# Side-chain swaps in a nanobody against a Streptomyces phosphopantetheinyl transferase

The starting design is a 116-residue nanobody (VHH) modelled against strands and neighbouring loops of a 4'-phosphopantetheinyl transferase family protein from an unclassified Streptomyces. Every structure and outcome here reflects a computed view of the interface, not a laboratory measurement.

Target sequence: MLSDLLGCGAGDIRFDRHRCPGCGRTSHGRPFIRAPRTSMELSLSRSGPYWLCAVADGVRVGADIERVRPFNAGRLARLAEAVLTGGERSYLAEVPAERLPAEFIRCWTRKEAVTKASGIGIEAAMGRLDVHPERSRALVRHSVGGCPVNTWTVHNLPSGPDHFAAVAFPAE

Starting design: QVQLQESGGGLVQPGGSLRLSCAASGDISSFFLTGWYRQSPGKQRELVATILYNGVILHVYSVKGRFTISRENAKNAWYLQMNSLKPEDTGVYYCHAETYTERMSWGQGTQVTVSS

The predicted pose of the binder on its target:
């Protein structure tokens, strides 16, 4: 796929990372195609044997795929308090108990996709990033220094009973 | 309302290629996304690839870059080129679309069988 889009052999494609807007290091910045030179943007995510690759020409993109795992009630409550906004926790409070792990992971994938698209890792301000789980497609406000985009479209894709996938890109 | 019809499935030997086509009964230029899913025997439907209205492509790498999605708005169609097919690719392939109002459409499926 990439080799066809770039018009070169797969072995000629080189990758690197942008500097992180938060810390200035490349160790966790957005990946990009260093060679050949291109306006193609990409985001990578792995969950078990699966890789999700999002690519776009001239459009920032973030993507995440996560496996739904069981949580005991105490652990899930602690994770929700650490990661979710008050509105997101209120949404989960109305969800049947058997659906709680899936809905939590659905929120998580959205937050990951948005933070990847903006260029800041998940540990930055997760509890302040509202991903509107009550909507199937959401506009998410997220401003990062060095990124001109402050509003992101985020969408979950049907990906199977055990996984959630999300994609994020500039709302405009 | 919009109906989707897959074509291009069939029986193929390992290492072979197939090109799946999805034809829509209406204008697809306003679709938010168009894509392909598959369902292997005894398993649930899984994402293969999708292409969004703005050209964002999502692809599940478990197919190791062997599959390529494309979309032709003028023909109201999108495609899945499948190369280097393996027995694990056997299953029913469904085209899928979603409108801006979040209405989802699915095709009825086309069988792909990879067997010697």
């Amino acid at each position: 796929m990439l080799s066809d889009l770039l018009g070169c052999g797969a072995g000629d494609i080189r990758f690197d990372r942008h500097r992180c807007p938060g810390c200035g290091r490349t160790s966790h910045g957005r990946p990009f195609i260093r060679a050949p030179r291109t306006s193609m943007e990409l985001s990578l995510s792995r969950s078990g044997p699966y890789w999700l690759c999002a690519v776009a020409d001239g459009v920032r993109v973030g993507a995440d795929i996560e496996r739904v795992r069981p949580f005991n009630a105490g652990r899930l409550a602690r994770l929700a308090e650490a990661v979710l906004t008050g509105g997101e926790r209120s949404y989960l409070a109305e969800v049947p108990a058997e659906r709680l792990p899936a809905e939590f992971i659905r929120c998580w994938t959205r937050k990951e996709a948005v933070t990847k698209a903006s260029g800041i890792g998940i540990e930055a301000a997760m509890g302040r990033l509202d991903v509107h789980p009550e909507r199937s497609r959401a506009l998410v406000r997220h401003s990062v220094g060095g990124c001109p985009v402050n509003t992101w479209t985020v969408h979950n894709l049907p990906s199977g009973p055990d996984h959630f996938a999300a994609v994020a890109f500039p709302a405009e | 309302q919009v109906q989707l019809q897959e074509s291009g499935g069939g029986l193929v030997q390992p290492g072979g290629s197939l090109r799946l086509s999805c034809a829509a009964s209406g204008d697809i230029s306003s679709f938010f996304l168009t894509g392909w899913y598959r369902q292997s025997p005894g398993k649930q439907r899984e994402l293969v690839a999708t292409i969004l209205y703005n050209g964002v492509i999502l692809h599940v790498y478990s197919v190791k870059g062997r599959f390529t999605i494309s979309r032709e708005n003028a023909k109201n169609a999108w495609y899945l080129q499948m190369n280097s097919l393996k027995p694990e690719d056997t299953g029913v392939y469904y085209c899928h679309a979603e409108t801006y109002t979040e209405r989802m459409s699915w095709g009825q499926g086309t069988q792909v069988t990879v067997s010697s």

Numbering is sequential along each chain, not by an antibody scheme, and residues are the binder's unless marked as the target's. Ile57, His59 and Tyr61 form backbone hydrogen bonds with target Val55, Cys53 and Trp51, pairing along a strand. Phe32 and several CDR2 side chains gather around target Phe169, while CDR3 meets the loop bearing target Arg137.

## Trial 1: tyrosine in place of Leu52

Leu52, in CDR2, rests against target Phe169. Consider tyrosine here: relative to the starting design, predicted affinity is raised, and the variant becomes the current lead.

Tyr52 keeps that contact, reaches target Val167 and hydrogen-bonds to target His155, while Phe32 gains target Thr153. Tyrosine probably suits this spot because its ring covers nonpolar surface and its hydroxyl offers the histidine a partner.

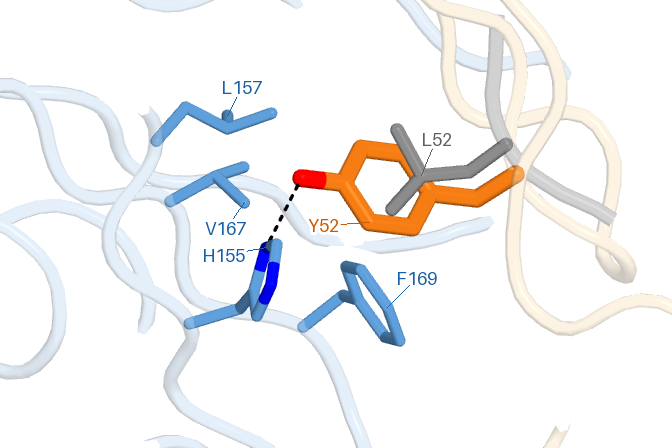
Tyrosine (orange) in place of Leu52 (gray), with target His155, Leu157, Val167 and Phe169 (blue). In every panel, a dashed line is a polar contact in that particular model; the text goes by what most predictions agree on, which may be fewer bonds.

## Trial 2: serine in place of Leu33

Leu33, in CDR1, only grazes target His155 and Leu157. Judged against the current lead, the serine variant's predicted hold is neither firmer nor looser, so leucine stays.

Ser33 still brushes target His155, which Tyr52 and Glu98 now lie against, and Thr50 meets target Leu157. The leucine seems to contribute little that its neighbours cannot supply.

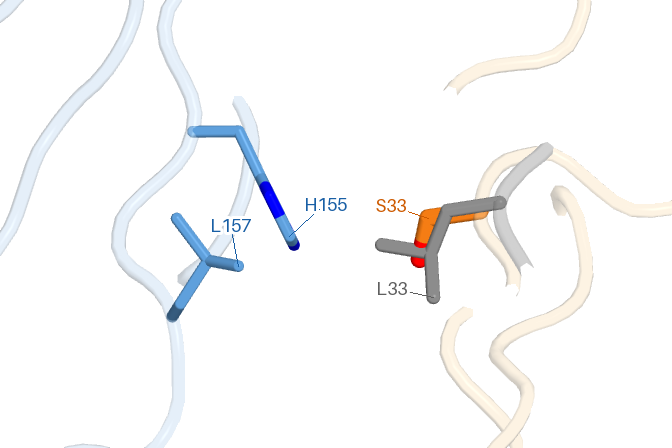
Serine in place of Leu33, beside target His155 and Leu157.

## Trial 3: glycine in place of Tyr53

Tyr53, in CDR2, leans on target Phe169. As a result of the swap to glycine, predicted affinity is neither gained nor lost, and the lead is unchanged.

Gly53 makes no lasting contact, although Tyr52 settles against target His155 and Tyr61 against target Cys53. The ring may be dispensable because other residues also cover target Phe169.

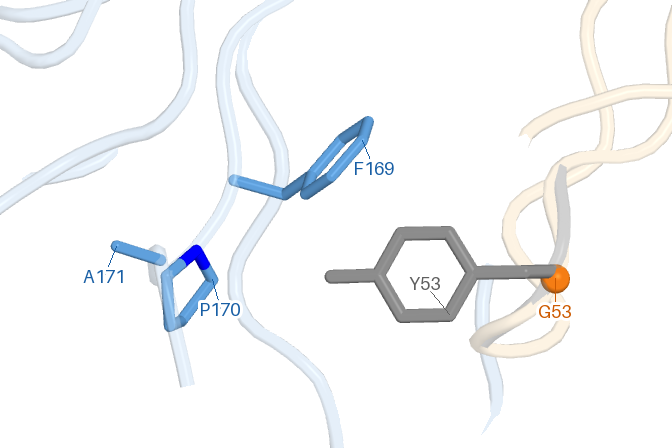
Glycine in place of Tyr53, with target Phe169, Pro170 and Ala171.

## Trial 4: aspartate in place of Phe32

Phe32, in CDR1, spans target Arg137, Thr153, His155 and Phe169. With aspartate there, binding is predicted to be reduced, and phenylalanine is retained.

Asp32 forms a salt bridge with target Arg137 but gives up the other partners. Thr99 and Tyr100 lose their backbone hydrogen bonds to that arginine, and Tyr53 leaves target Phe169. The new charge pair apparently cannot repay the lost aromatic packing and the disturbance to CDR3.

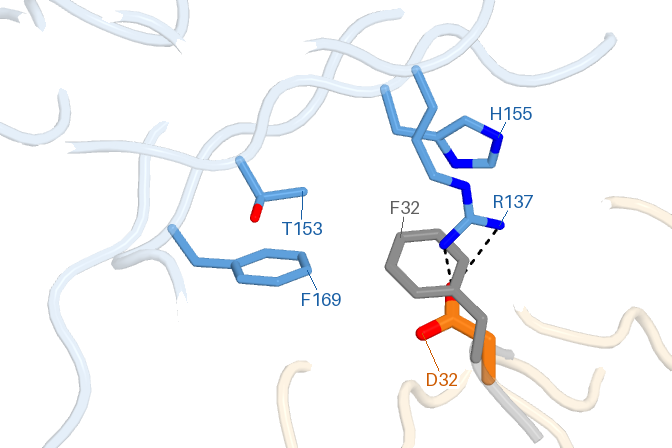
Aspartate in place of Phe32, among target Arg137, Thr153, His155 and Phe169.

## Trial 5: aspartate in place of Tyr52

Tyr52 hydrogen-bonds to target His155 and covers target Val167 and Phe169. Consider aspartate instead: relative to the current lead, predicted affinity is sharply lowered, and the swap is dropped.

The variant has no reliable modelled placement, so its contacts cannot be read. A short, charged side chain is plausibly a poor match for this largely nonpolar patch.

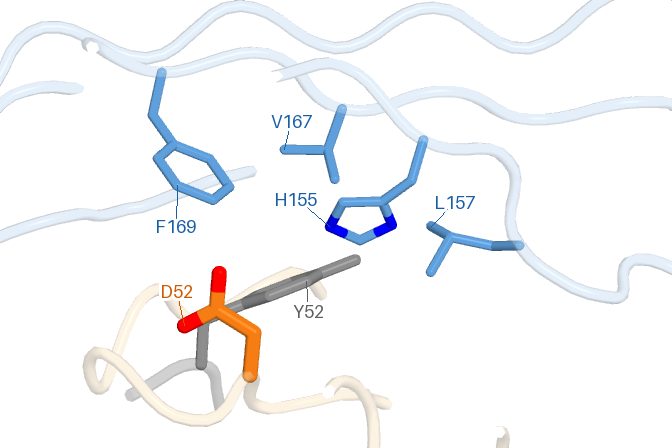
Aspartate in place of Tyr52, with target His155, Leu157, Val167 and Phe169.

## Trial 6: threonine in place of Leu33

Leu33 lies at the fringe of target His155 and Leu157. Judged against the current lead, the threonine variant's modelled hold is about the same, and the lead stands.

Thr33 skims target His155, and Tyr52 adds packing on that histidine. Together with the serine result, this suggests that position 33 tolerates small polar residues without benefiting from them.

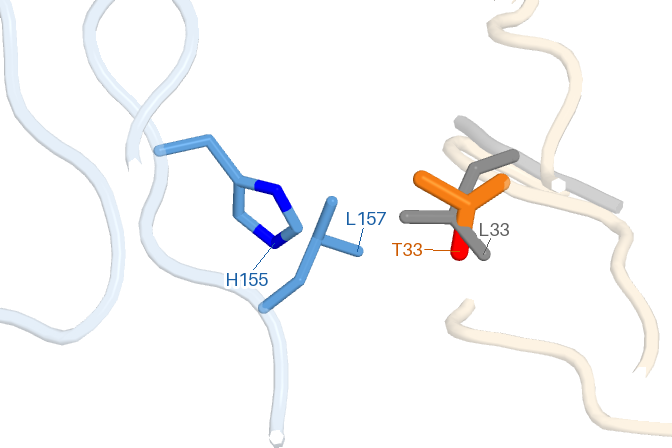
Threonine in place of Leu33, beside target His155 and Leu157.

## Trial 7: arginine in place of Tyr52

This swap replaces the ring that meets target His155, Val167 and Phe169 with a long, positive side chain. As a result, much predicted affinity is lost, and Tyr52 stays.

No dependable bound arrangement emerges. Since both charges fare badly here, the likely costs are losing the ring's packing and partly burying a charged group.

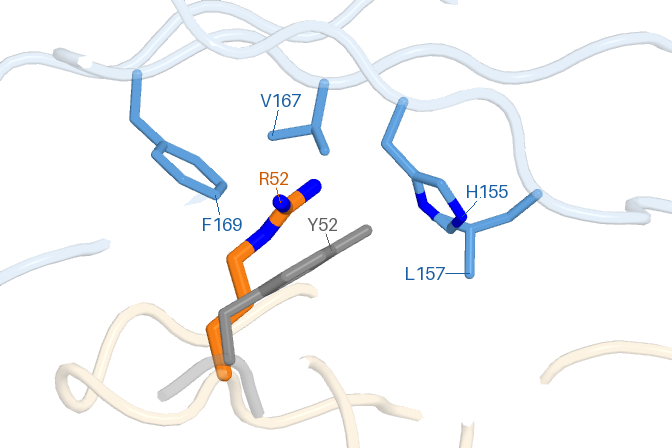
Arginine in place of Tyr52, laid onto the earlier design's pose, with target His155, Leu157, Val167 and Phe169.

## Trial 8: valine in place of Leu58, arginine in place of Tyr100

Leu58, in CDR2, sits on target Leu52, Ala54 and Leu157, and Tyr100, in CDR3, hydrogen-bonds through its backbone to target Arg137. With both swaps applied, binding is predicted to be enhanced, and both enter the current lead.

Val58 keeps the leucine's partners and adds target Val167, while Arg100 preserves the backbone bond. Tyr52 gains packing on target His155 and Tyr53 on target Glu172, though Ile57 loses its packing on target Val55. Compact, branched valine favors strand geometry and may fit better, but neither swap is tested alone.

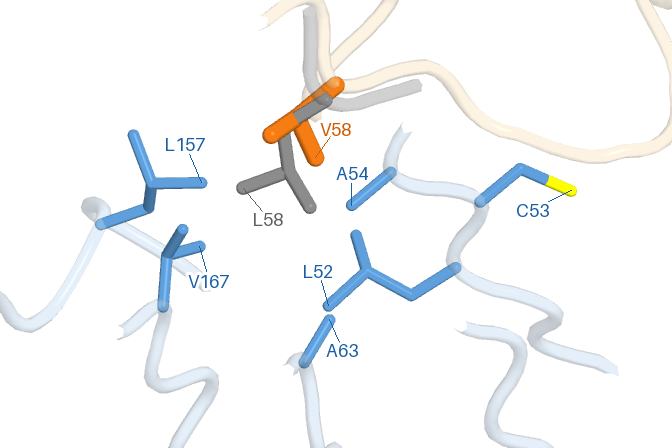
Valine in place of Leu58, with target Leu52, Ala54, Leu157 and Val167.

## Trial 9: serine in place of Tyr52, alanine in place of His59

Tyr52 engages target His155, Val167 and Phe169. His59, in CDR2, touches target Met1 and Cys53 and pairs with the latter's backbone. Consider shrinking both: relative to the current lead, predicted affinity is lowered, and neither swap is kept.

Ser52 touches only target Phe169. Ala59 retains target Met1 and the backbone bond but no longer packs against target Cys53. Glu98 loses its hydrogen bond to target His155, and Val56 leaves target Val59. Reduced coverage is a likely cause, though the two effects cannot be separated.

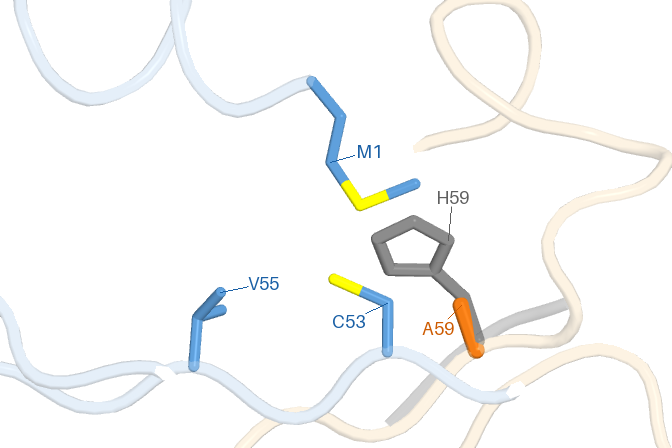
Alanine in place of His59, with target Met1, Cys53 and Val55.

## Trial 10: isoleucine in place of Phe31, phenylalanine in place of Arg100

Phe31, in CDR1, has no consistent partner, and Arg100 bonds through its backbone to target Arg137. Against the current lead, this variant's predicted hold is neither firmer nor looser, and it is set aside.

Ile31 also lacks a partner, and Phe100 keeps the backbone bond, which may explain the tolerance. Elsewhere, gains such as Gly65 and Thr68 meeting target Met1 accompany losses such as Tyr53 leaving target Glu172.

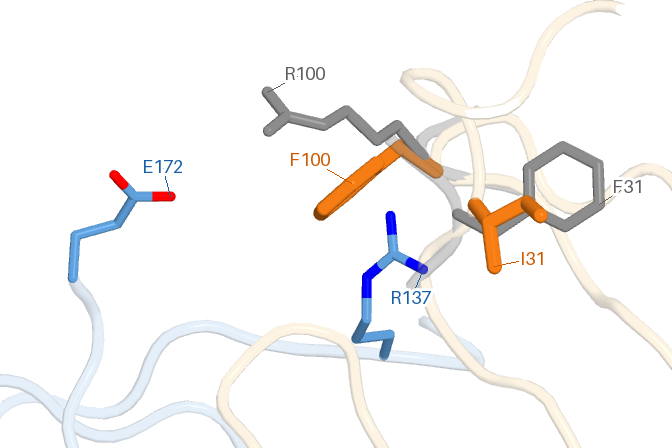
Phenylalanine in place of Arg100 and isoleucine in place of Phe31, with target Arg137 and Glu172.

## Trial 11: arginine in place of Tyr52, tyrosine in place of Arg100

Tyr52 lies across target His155, Val167 and Phe169, while the Arg100 backbone meets target Arg137. As a result of the two swaps, a great deal of predicted affinity is lost, and the lead is unchanged.

Arg52 still hydrogen-bonds to target His155 and touches target Phe169, but misses target Val167, and Glu98 loses its bond to the histidine. Tyr100 keeps the backbone bond. Arg52 is the likelier cause, since it does similar damage alone in trial 7.

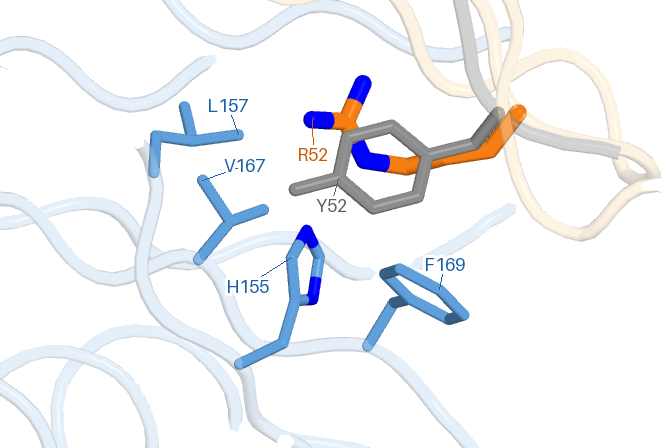
Arginine in place of Tyr52, with target His155, Leu157, Val167 and Phe169.

## Trial 12: histidines in place of Arg100 and Glu102

Both CDR3 residues contact target Arg137, and Glu102 also forms a salt bridge with target Arg135 and a hydrogen bond with target Ser136. With both histidines introduced, binding is expected to be maintained, and the lead stands.

His100 keeps the backbone bond, while His102 only rests against target Arg137. Glu98 also loses its bond to target His155. The polar links of Glu102 seem to add little, perhaps because water competes for them.

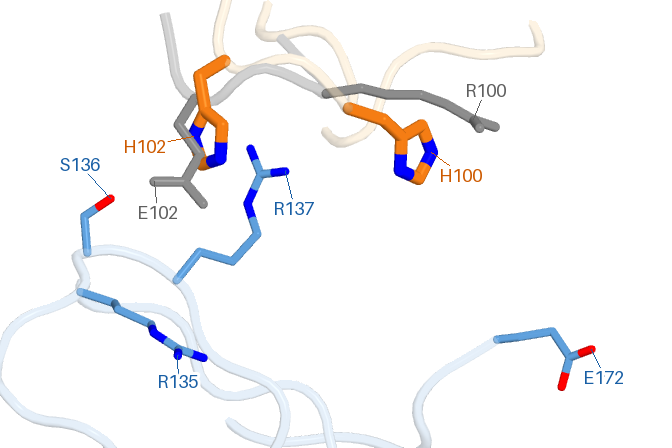
Histidines in place of Arg100 and Glu102, with target Arg135, Ser136, Arg137 and Glu172.

## Trial 13: aspartate in place of Asn54

Asn54, in CDR2, touches target Phe169. Consider its charged counterpart: predicted affinity is neither raised nor lowered relative to the current lead, so asparagine remains.

Asp54 keeps the contact, although Phe32 slips off target Phe169 among other shifts. Similar shape probably suffices, and the charge may remain more exposed to water than at position 52.

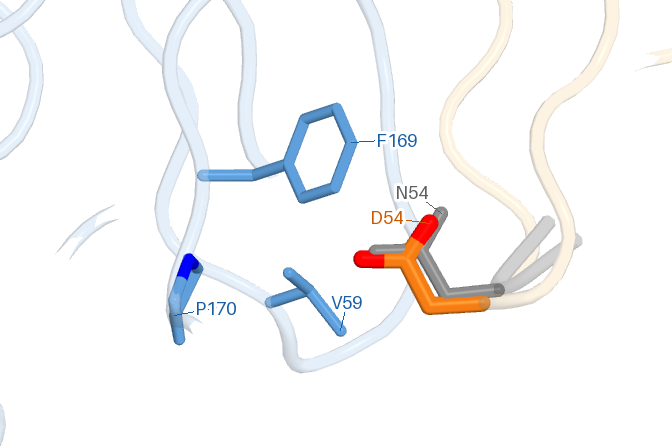
Aspartate in place of Asn54, with target Val59, Phe169 and Pro170.

## Trial 14: glutamine in place of Glu102

Glu102 runs along target Arg135, Ser136 and Arg137. Judged against the current lead, the glutamine variant's computed hold is about equal, and the swap is not adopted.

Gln102 retains only the hydrogen bond to target Ser136. As in trial 12, the salt bridge to target Arg135 appears expendable, though a new backbone bond between Gly65 and target Met1 could compensate in both cases.

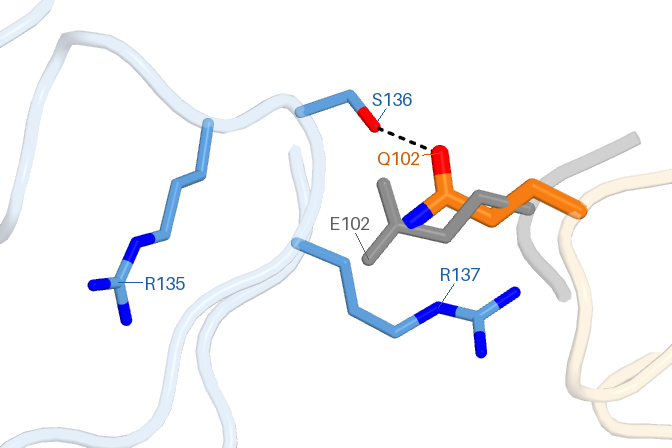
Glutamine in place of Glu102, with target Arg135, Ser136 and Arg137.

## Trial 15: phenylalanine in place of His59

His59 lies against target Met1 and Cys53 within the strand pairing. With phenylalanine there, binding is predicted to be enhanced, and this variant becomes the current lead.

Phe59 preserves those contacts and the backbone bond and extends to target Val55, where Ile57 regains its packing. A larger, nonpolar ring probably matches these methionine, cysteine and valine side chains better than polar histidine does.

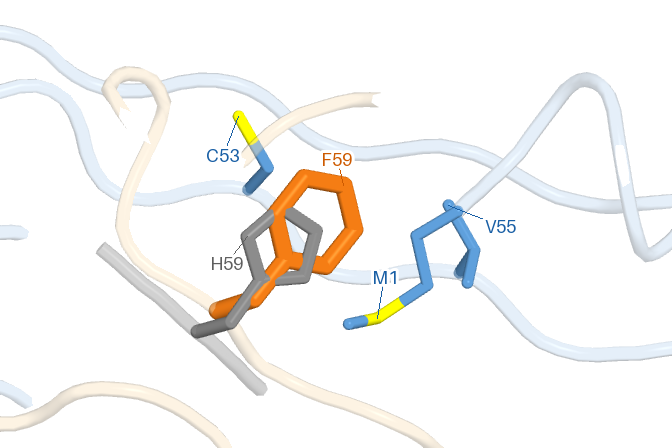
Phenylalanine in place of His59, with target Met1, Cys53 and Val55.

## The resulting design and what the target favors

The best design overall carries Tyr52, Val58, Phe59 and Arg100. Its interface is modelled with confidence, and it is predicted to bind far better than the starting design.

Final design: QVQLQESGGGLVQPGGSLRLSCAASGDISSFFLTGWYRQSPGKQRELVATIYYNGVIVFVYSVKGRFTISRENAKNAWYLQMNSLKPEDTGVYYCHAETRTERMSWGQGTQVTVSS

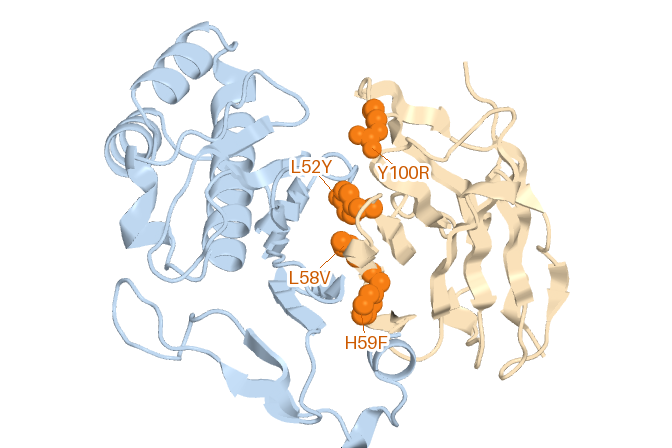
The whole final complex, with the target pale blue, the binder pale orange and the side chains that differ from the start as orange spheres.

The predictions favor a binder that pairs its backbone at positions 57, 59 and 61 with the target strand from Trp51 to Val55 and covers the adjoining nonpolar surface. Phenylalanine suits position 59, and valine fits at 58, although its own contribution is unresolved. Around target His155 and Phe169, the preference is for phenylalanine at 32 and for tyrosine at 52, which combines packing with a hydrogen bond.

CDR3 meets target Arg137 through a Glu98 salt bridge and the backbone at 99 and 100. Position 100 accepts varied side chains, and the swaps tried at 31, 33, 53, 54 and 102 change predicted binding little. The predictions argue against either charge at 52, against shrinking 52 and 59 together, and against trading the ring at 32 for a salt bridge.